The binder covered a patch of a bacterial polymerase beta nucleotidyltransferase domain-containing protein, where largely hydrophobic strands lay beside a helix rich in charged side chains. All structures and effects on binding described here were computed, with none measured at the bench.

Target: MKVKKLTPEIIKEIVKRIVSTSHPEKIILFGSHANGIPSGDSDVDLLVIKRRVGSKIEEYTRIRKSLKGIRIPMDIIVINSKEYDFYSRNWINSVMAEAKERGIILYGD

Starting binder, a 76-residue minibinder: NLSNYSYKHLFLLKQGPIILTIKLGEVKTLEEFKKVLKEKLDKIVEKHPEAREEAKEVFKHMVEDYKDELEEEEEN

Predicted starting complex, target first:
Amino acid sequence: MKVKKLTPEIIKEIVKRIVSTSHPEKIILFGSHANGIPSGDSDVDLLVIKRRVGSKIEEYTRIRKSLKGIRIPMDIIVINSKEYDFYSRNWINSVMAEAKERGIILYGD
Amino acid sequence: NLSNYSYKHLFLLKQGPIILTIKLGEVKTLEEFKKVLKEKLDKIVEKHPEAREEAKEVFKHMVEDYKDELEEEEEN
């Protein structure tokens, strides 16, 4: 079964659903879809940054459920903004550092 | 169709961040999913005991999510 390709229209729908559900400060696309080398099997990597996060796993679950029906494999990582700021500067091999350095901001500043 | 999906969780541990990944295409049943997830979480907790309570929450939520996804797949 082939998955849909990521298009600007699908990106807008993904952002709309995440914002409506999670109310994040920022959504960052990273990984292969952000740096222009996606394969047909590549997941869409999304970092969802919120000012405060109670339970990351519960928030992740809510976001995944809101994206049901979009036939694109998505990897979603939730982090609060202080953690993002700290780890993006201090762990150069982390997904937070990759998102900061090479990511595409889909939502927020 | 779950074969192209994965579940991920970010642990922010004293020694640095760790991403738990479980690829749904590598498991076919709820029992297989539980086994793989528990094995991965146990390895994390063994090296990082401070993750023990968060790992319990992750197990609970991911198992329920996977169970729901399997039931929906079977109905379609």
């Amino acid at each position: 079964m082939k998955v849909k390709k990521l298009t600007p229209e699908i990106i807008k729908e993904i952002v709309k659903r995440i914002v409506s559900t999670s109310h994040p400060e920022k959504i960052i696309l990273f990984g292969s879809h952000a740096n222009g080398i996606p394969s047909g099997d590549s997941d869409v990597d999304l970092l969802v940054i919120k000012r405060r996060v109670g339970s990351k796993i519960e928030e992740y679950t809510r976001i995944r459920k809101s994206l049901k029906g979009i036939r694109i494999p998505m990897d979603i990582i939730v982090i609060n903004s202080k953690e993002y700021d700290f780890y993006s500067r201090n762990w150069i091999n982390s997904v937070m550092a990759e998102a900061k350095e090479r990511g595409i901001i889909l939502y927020g500043d | 169709n779950l074969s192209n999906y994965s579940y991920k969780h970010l642990f922010l541990l004293k020694q640095g961040p760790i991403i738990l990944t479980i690829k749904l295409g590598e498991v076919k049943t709820l029992e297989e999913f539980k086994k793989v997830l528990k094995e991965k979480l146990d390895k994390i907790v063994e090296k990082h005991p401070e993750a023990r309570e968060e790992a319990k929450e992750v197990f609970k939520h991911m198992v329920e999510d996977y169970k729901d996804e399997l039931e929906e797949e079977e109905e379609n």

The binder's first strand ran along target Asp75, Ile77 and Ile79, its second reached Tyr87, Trp91, Val95 and Met96, and its second helix faced the target helix bearing Ile57 and Thr61. Each variant was compared with the baseline, the best design up to that point.

## Tyr5 to isoleucine

Isoleucine in place of Tyr5 left predicted affinity about the same. In this binder loop, the tyrosine had rested against target Pro73, whereas isoleucine only grazed target Arg64. The ring's contact seemed dispensable, but the swap offered no advantage and was not kept.

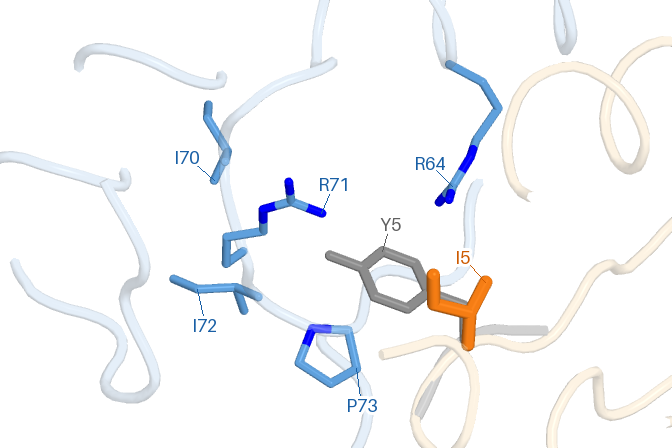
Binder Tyr5 (gray) and its isoleucine replacement (orange) are shown with target residues (blue), including Arg64 and Pro73. The close-ups each come from a single predicted structure, whose polar contacts are dashed; the description keeps to bonds found in a majority of the models.

## Ile19 to tryptophan

With tryptophan in place of Ile19, predicted affinity decreased sharply. The isoleucine, on the second strand, had packed against target Val95, and the variant could not be placed reliably on the target. The bulky indole probably did not fit.

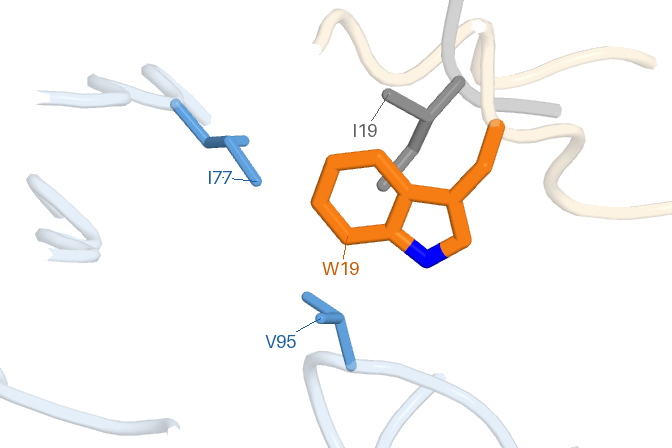
The swap of Ile19 for tryptophan is shown beside target Ile77 and Val95.

## Gln15 to glycine

Predicted affinity increased with glycine in place of Gln15. Both residues merely brushed target Trp91 from a binder loop, although a salt bridge appeared elsewhere, between binder Glu69 and target Arg64. Glycine allows backbone angles that other residues resist, so it may have eased the turn between the strands. This variant became the baseline.

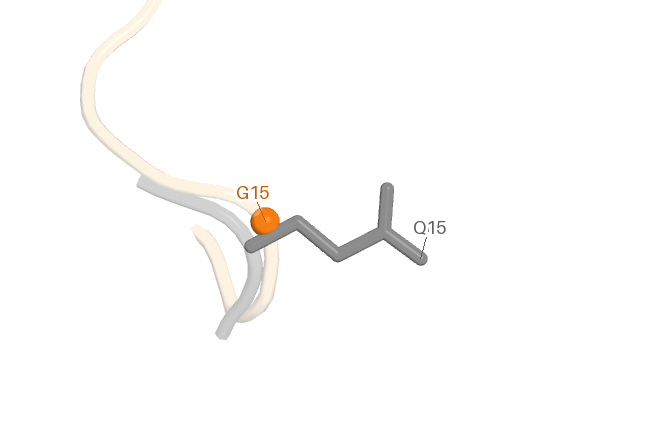
The swap of Gln15 for glycine is shown, with no target residue near enough to draw.

## Lys8 to tryptophan

Tryptophan in place of Lys8, on the first strand, made no appreciable difference to predicted affinity. Lysine's salt bridges to target Asp45 and Asp75 gave way to hydrogen bonds with Asp75 and Tyr60, the latter involving backbone, and added packing on Ile77. Binder Asp65 also lost its hydrogen bond to target Thr61. Gains and losses apparently balanced, and lysine stayed.

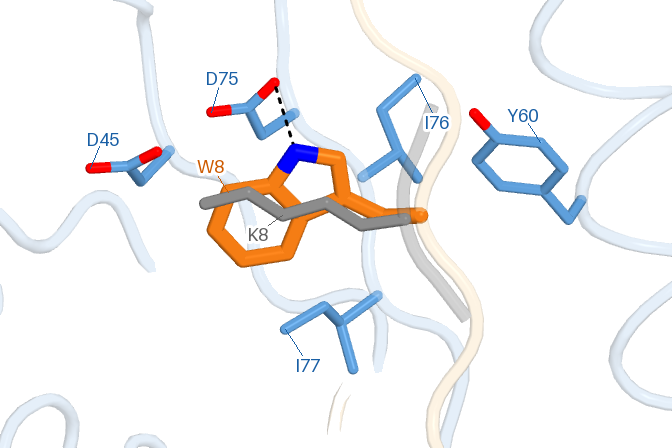
The swap of Lys8 for tryptophan is shown with target Asp45, Tyr60, Asp75 and Ile77.

## Leu10 to valine

Valine in place of Leu10 lowered predicted affinity. From the first strand, leucine had reached target Ile77, Ile79 and Met96, but valine reached only Ile77, and the bond from binder Asp65 to target Thr61 was lost. The shorter side chain likely left this hydrophobic patch underfilled.

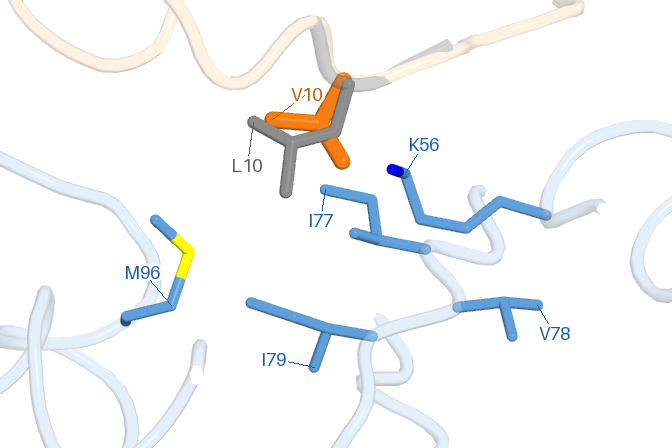
The swap of Leu10 for valine is shown with target Ile77, Ile79 and Met96.

## Leu10 to alanine

Predicted affinity was far lower with alanine in place of Leu10. Its methyl group scarcely met target Lys56 and Ile77. Binder Leu13 gained a backbone hydrogen bond to target Tyr87, but binder His9 and Glu54 lost hold of target Lys56, and binder Tyr5 left target Ile72. The decline from leucine through valine to alanine suggested that hydrophobic reach mattered here.

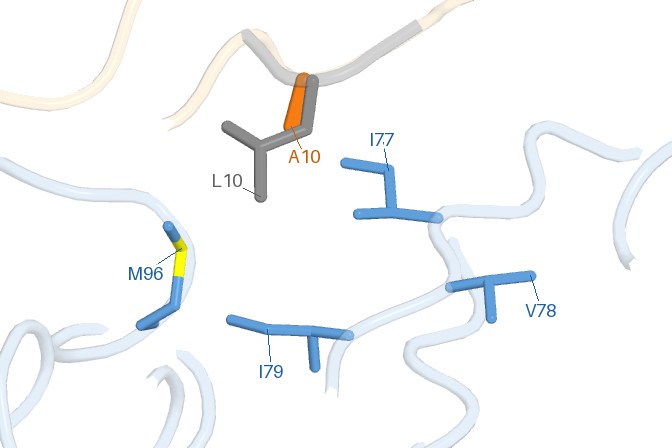
The swap of Leu10 for alanine is shown with target Ile77, Ile79 and Met96.

## Tyr7 to glutamine

Glutamine in place of Tyr7 decreased predicted affinity, although both lay only lightly against target Tyr60. The larger changes came elsewhere: binder His9 and Glu54 parted from target Lys56, and binder Met62 from target Ile57, while binder Glu72 gained a hydrogen bond to the backbone of target Gly69. The ring may have helped to position the binder's first strand and helix.

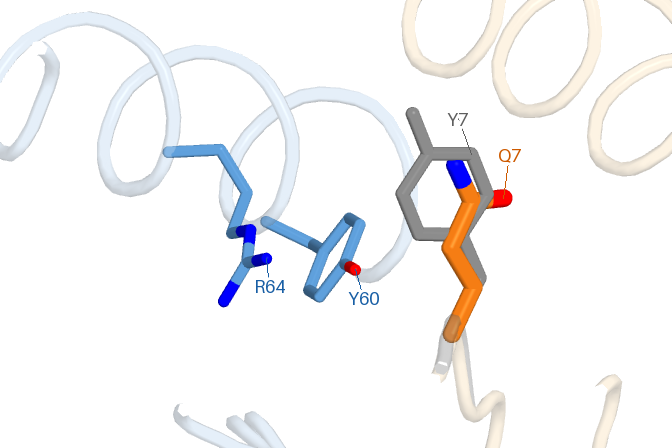
The swap of Tyr7 for glutamine is shown near target Tyr60 and Arg64.

## Glu57 to alanine

Alanine in place of binder Glu57 left predicted affinity essentially unchanged. Both side chains, on the second helix, sat at the fringe of target Ile57, so there was probably little to lose. The baseline kept its glutamate.

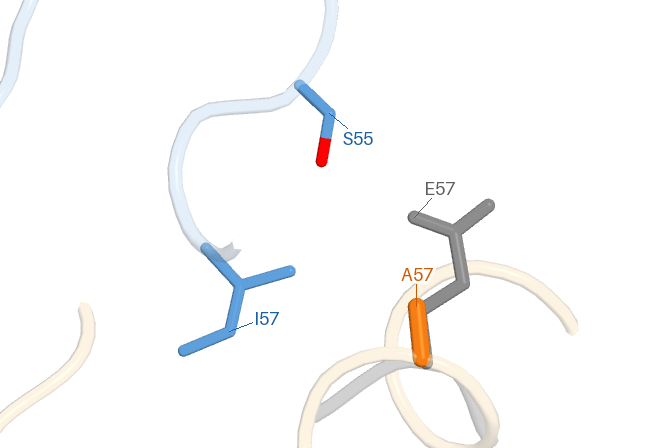
The swap of binder Glu57 for alanine is shown near target Ser55 and Ile57.

## Pro17 to phenylalanine

Phenylalanine in place of Pro17 brought a steep decrease in predicted affinity. Proline, on the second strand, had nestled among target Tyr87, Trp91 and Met96, and without it no dependable binding arrangement emerged. Phenylalanine may have crowded this site, or the strand may have needed proline's rigidity.

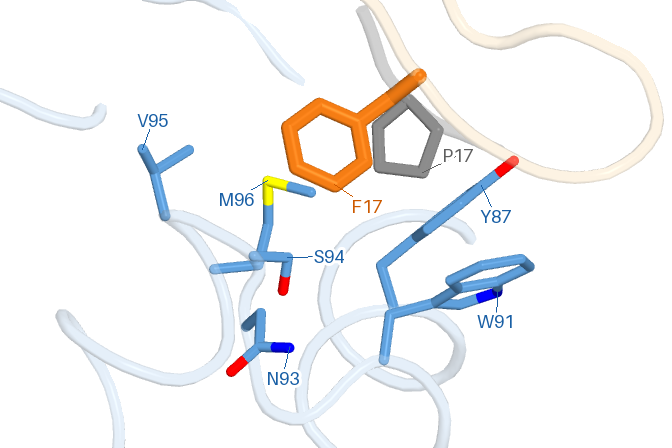
The swap of Pro17 for phenylalanine is shown with target Tyr87, Trp91 and Met96.

## Glu72 to arginine

Predicted affinity held steady with arginine in place of binder Glu72, late in the second helix. The charge reversal removed a salt bridge and packing with target Lys68, and binder Tyr5 and Asp65 lost contact with target Ile72 and Thr61, respectively. Salt bridges open to water often contribute little, which may explain the tolerance. The swap was set aside.

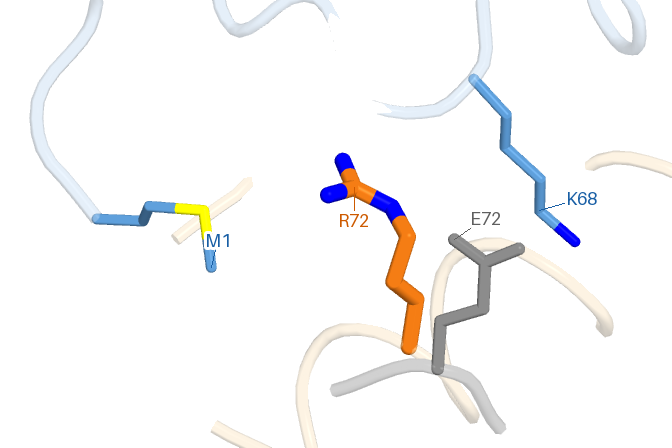
The swap of binder Glu72 for arginine is shown with target Met1 and Lys68.

## Lys8 to asparagine

With asparagine in place of Lys8, predicted affinity was higher. Like tryptophan, it gave up both salt bridges and hydrogen-bonded to target Tyr60 and Asp75, but it also bonded to the backbone of target Ile76. Binder Ile19 gained packing on target Ile77, while binder Leu10 lost target Met96. A short amide seemed to suit the edge of the target strand better than either larger residue, and it joined Gly15 in the baseline.

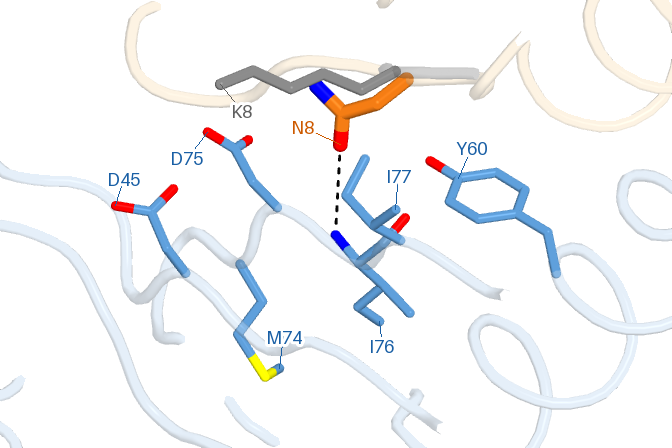
The swap of Lys8 for asparagine is shown with target Tyr60, Asp75 and Ile76.

## Glu54 to glutamine

Predicted affinity decreased when glutamine stood in place of Glu54 on the second helix. Glutamate had formed a salt bridge with target Lys56, whereas the neutral amide found no lasting partner. Their similar size pointed to charge as the difference.

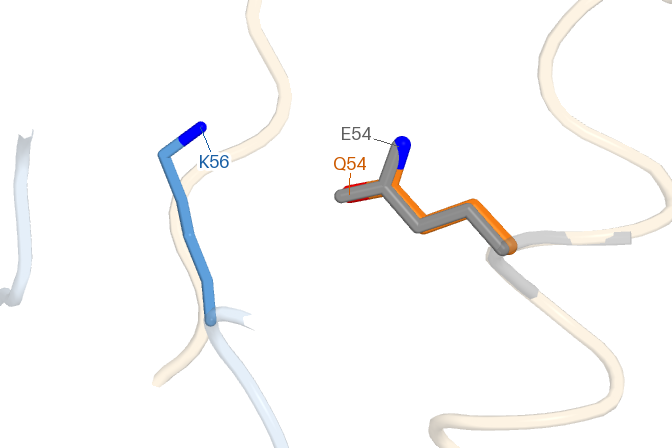
The swap of Glu54 for glutamine is shown beside target Lys56.

## Asp65 to leucine

Leucine in place of binder Asp65 increased predicted affinity. In the baseline, this helical aspartate only skimmed the target, but leucine packed against target Tyr60, Thr61, Arg64 and Lys65. Arginine and lysine have long hydrocarbon stems, which probably made this charged-looking surface a good seat for leucine.

Binder Tyr5 also gained packing on target Arg71, binder Ser6 a backbone hydrogen bond to target Arg64, and binder Glu64 a salt bridge with target Lys65. These gains apparently outweighed the loss of binder Glu54's bridge to target Lys56, and the swap was carried forward.

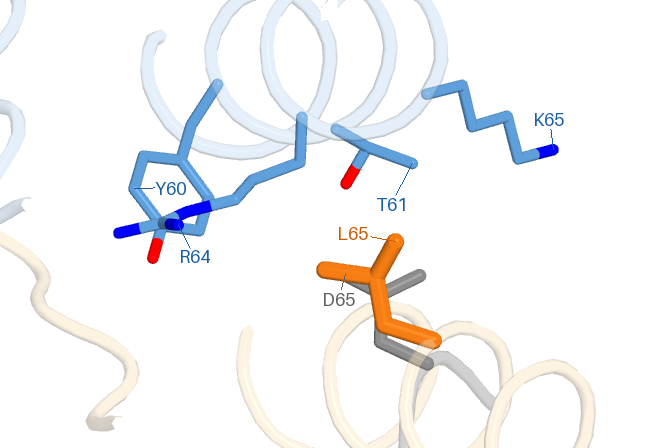
The swap of binder Asp65 for leucine is shown with target Tyr60, Thr61, Arg64 and Lys65.

## Glu64 to proline

Proline in place of binder Glu64 scarcely altered predicted affinity, though proline often disturbs helices. The bridge to target Lys65 vanished and binder Leu65 slipped off target Thr61, while binder Glu54 regained target Lys56, perhaps in compensation. Glutamate was retained.

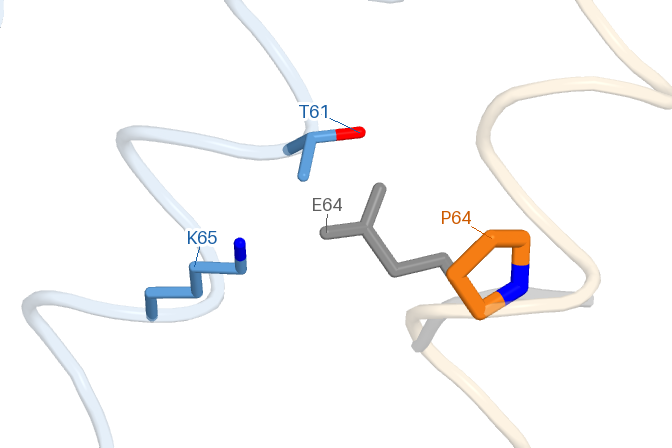
The swap of binder Glu64 for proline is shown near target Thr61 and Lys65.

## Tyr7 to phenylalanine

Predicted affinity stayed level with phenylalanine in place of Tyr7. The ring still only grazed target Tyr60, and new polar contacts from binder Tyr5 and Glu72 to target Arg71 brought no clear benefit. Set beside the glutamine variant, this suggested that the ring mattered more than the hydroxyl. Tyrosine remained.

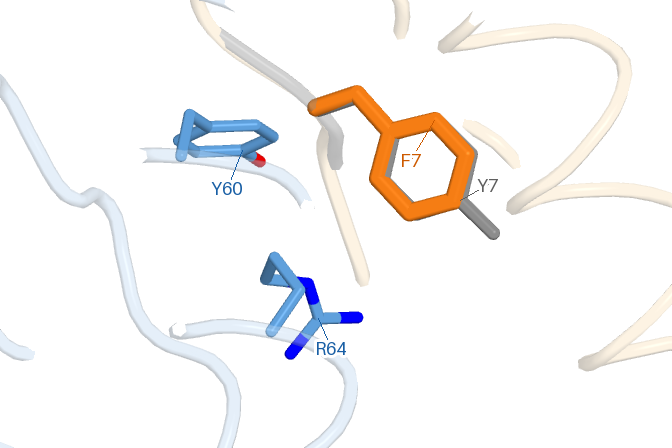
The swap of Tyr7 for phenylalanine is shown near target Tyr60 and Arg64.

## Glu57 to leucine

Leucine in place of binder Glu57 produced no real shift in predicted affinity and was not adopted. It removed a negative charge near target Glu58 but made only glancing contact with target Ser55 and Ile57. As with alanine, the position seemed too peripheral to matter.

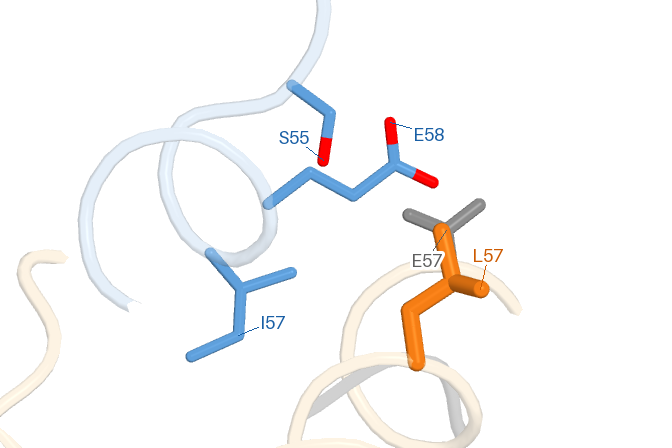
The swap of binder Glu57 for leucine is shown near target Ser55, Ile57 and Glu58.

## What the predictions favored

The best design combined Gly15, Asn8 and Leu65. Its predicted affinity was far higher than that of the starting binder, and its interface was modelled with confidence.

Final binder: NLSNYSYNHLFLLKGGPIILTIKLGEVKTLEEFKKVLKEKLDKIVEKHPEAREEAKEVFKHMVELYKDELEEEEEN

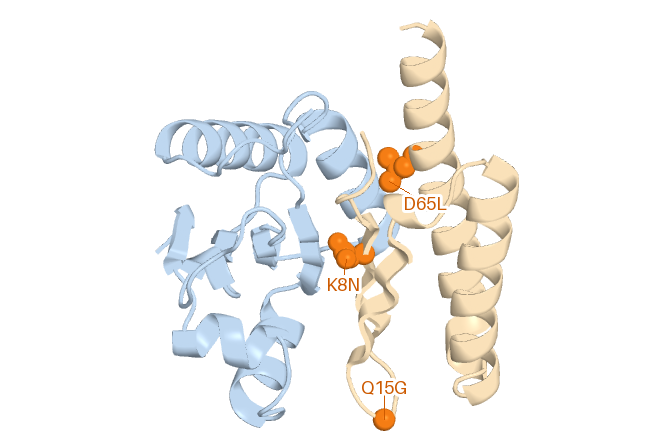
The final complex is shown with the target in pale blue, the binder in pale orange and the changed side chains as orange spheres.

The predictions favored well-fitted hydrophobic residues on the binder: leucine at 10 against target Ile77 and Ile79, proline at 17 among target Tyr87, Trp91 and Met96, isoleucine at 19 by target Val95, and leucine at 65 on the target helix. They also favored asparagine at binder position 8 for hydrogen bonding around target Asp75 and Ile76, glycine at 15, an aromatic ring at 7 and glutamate at 54. Binder positions 5, 57, 64 and 72 tolerated the swaps tried. The changes to avoid were shortening Leu10, putting large aromatics at 17 or 19, and using glutamine at 7 or 54.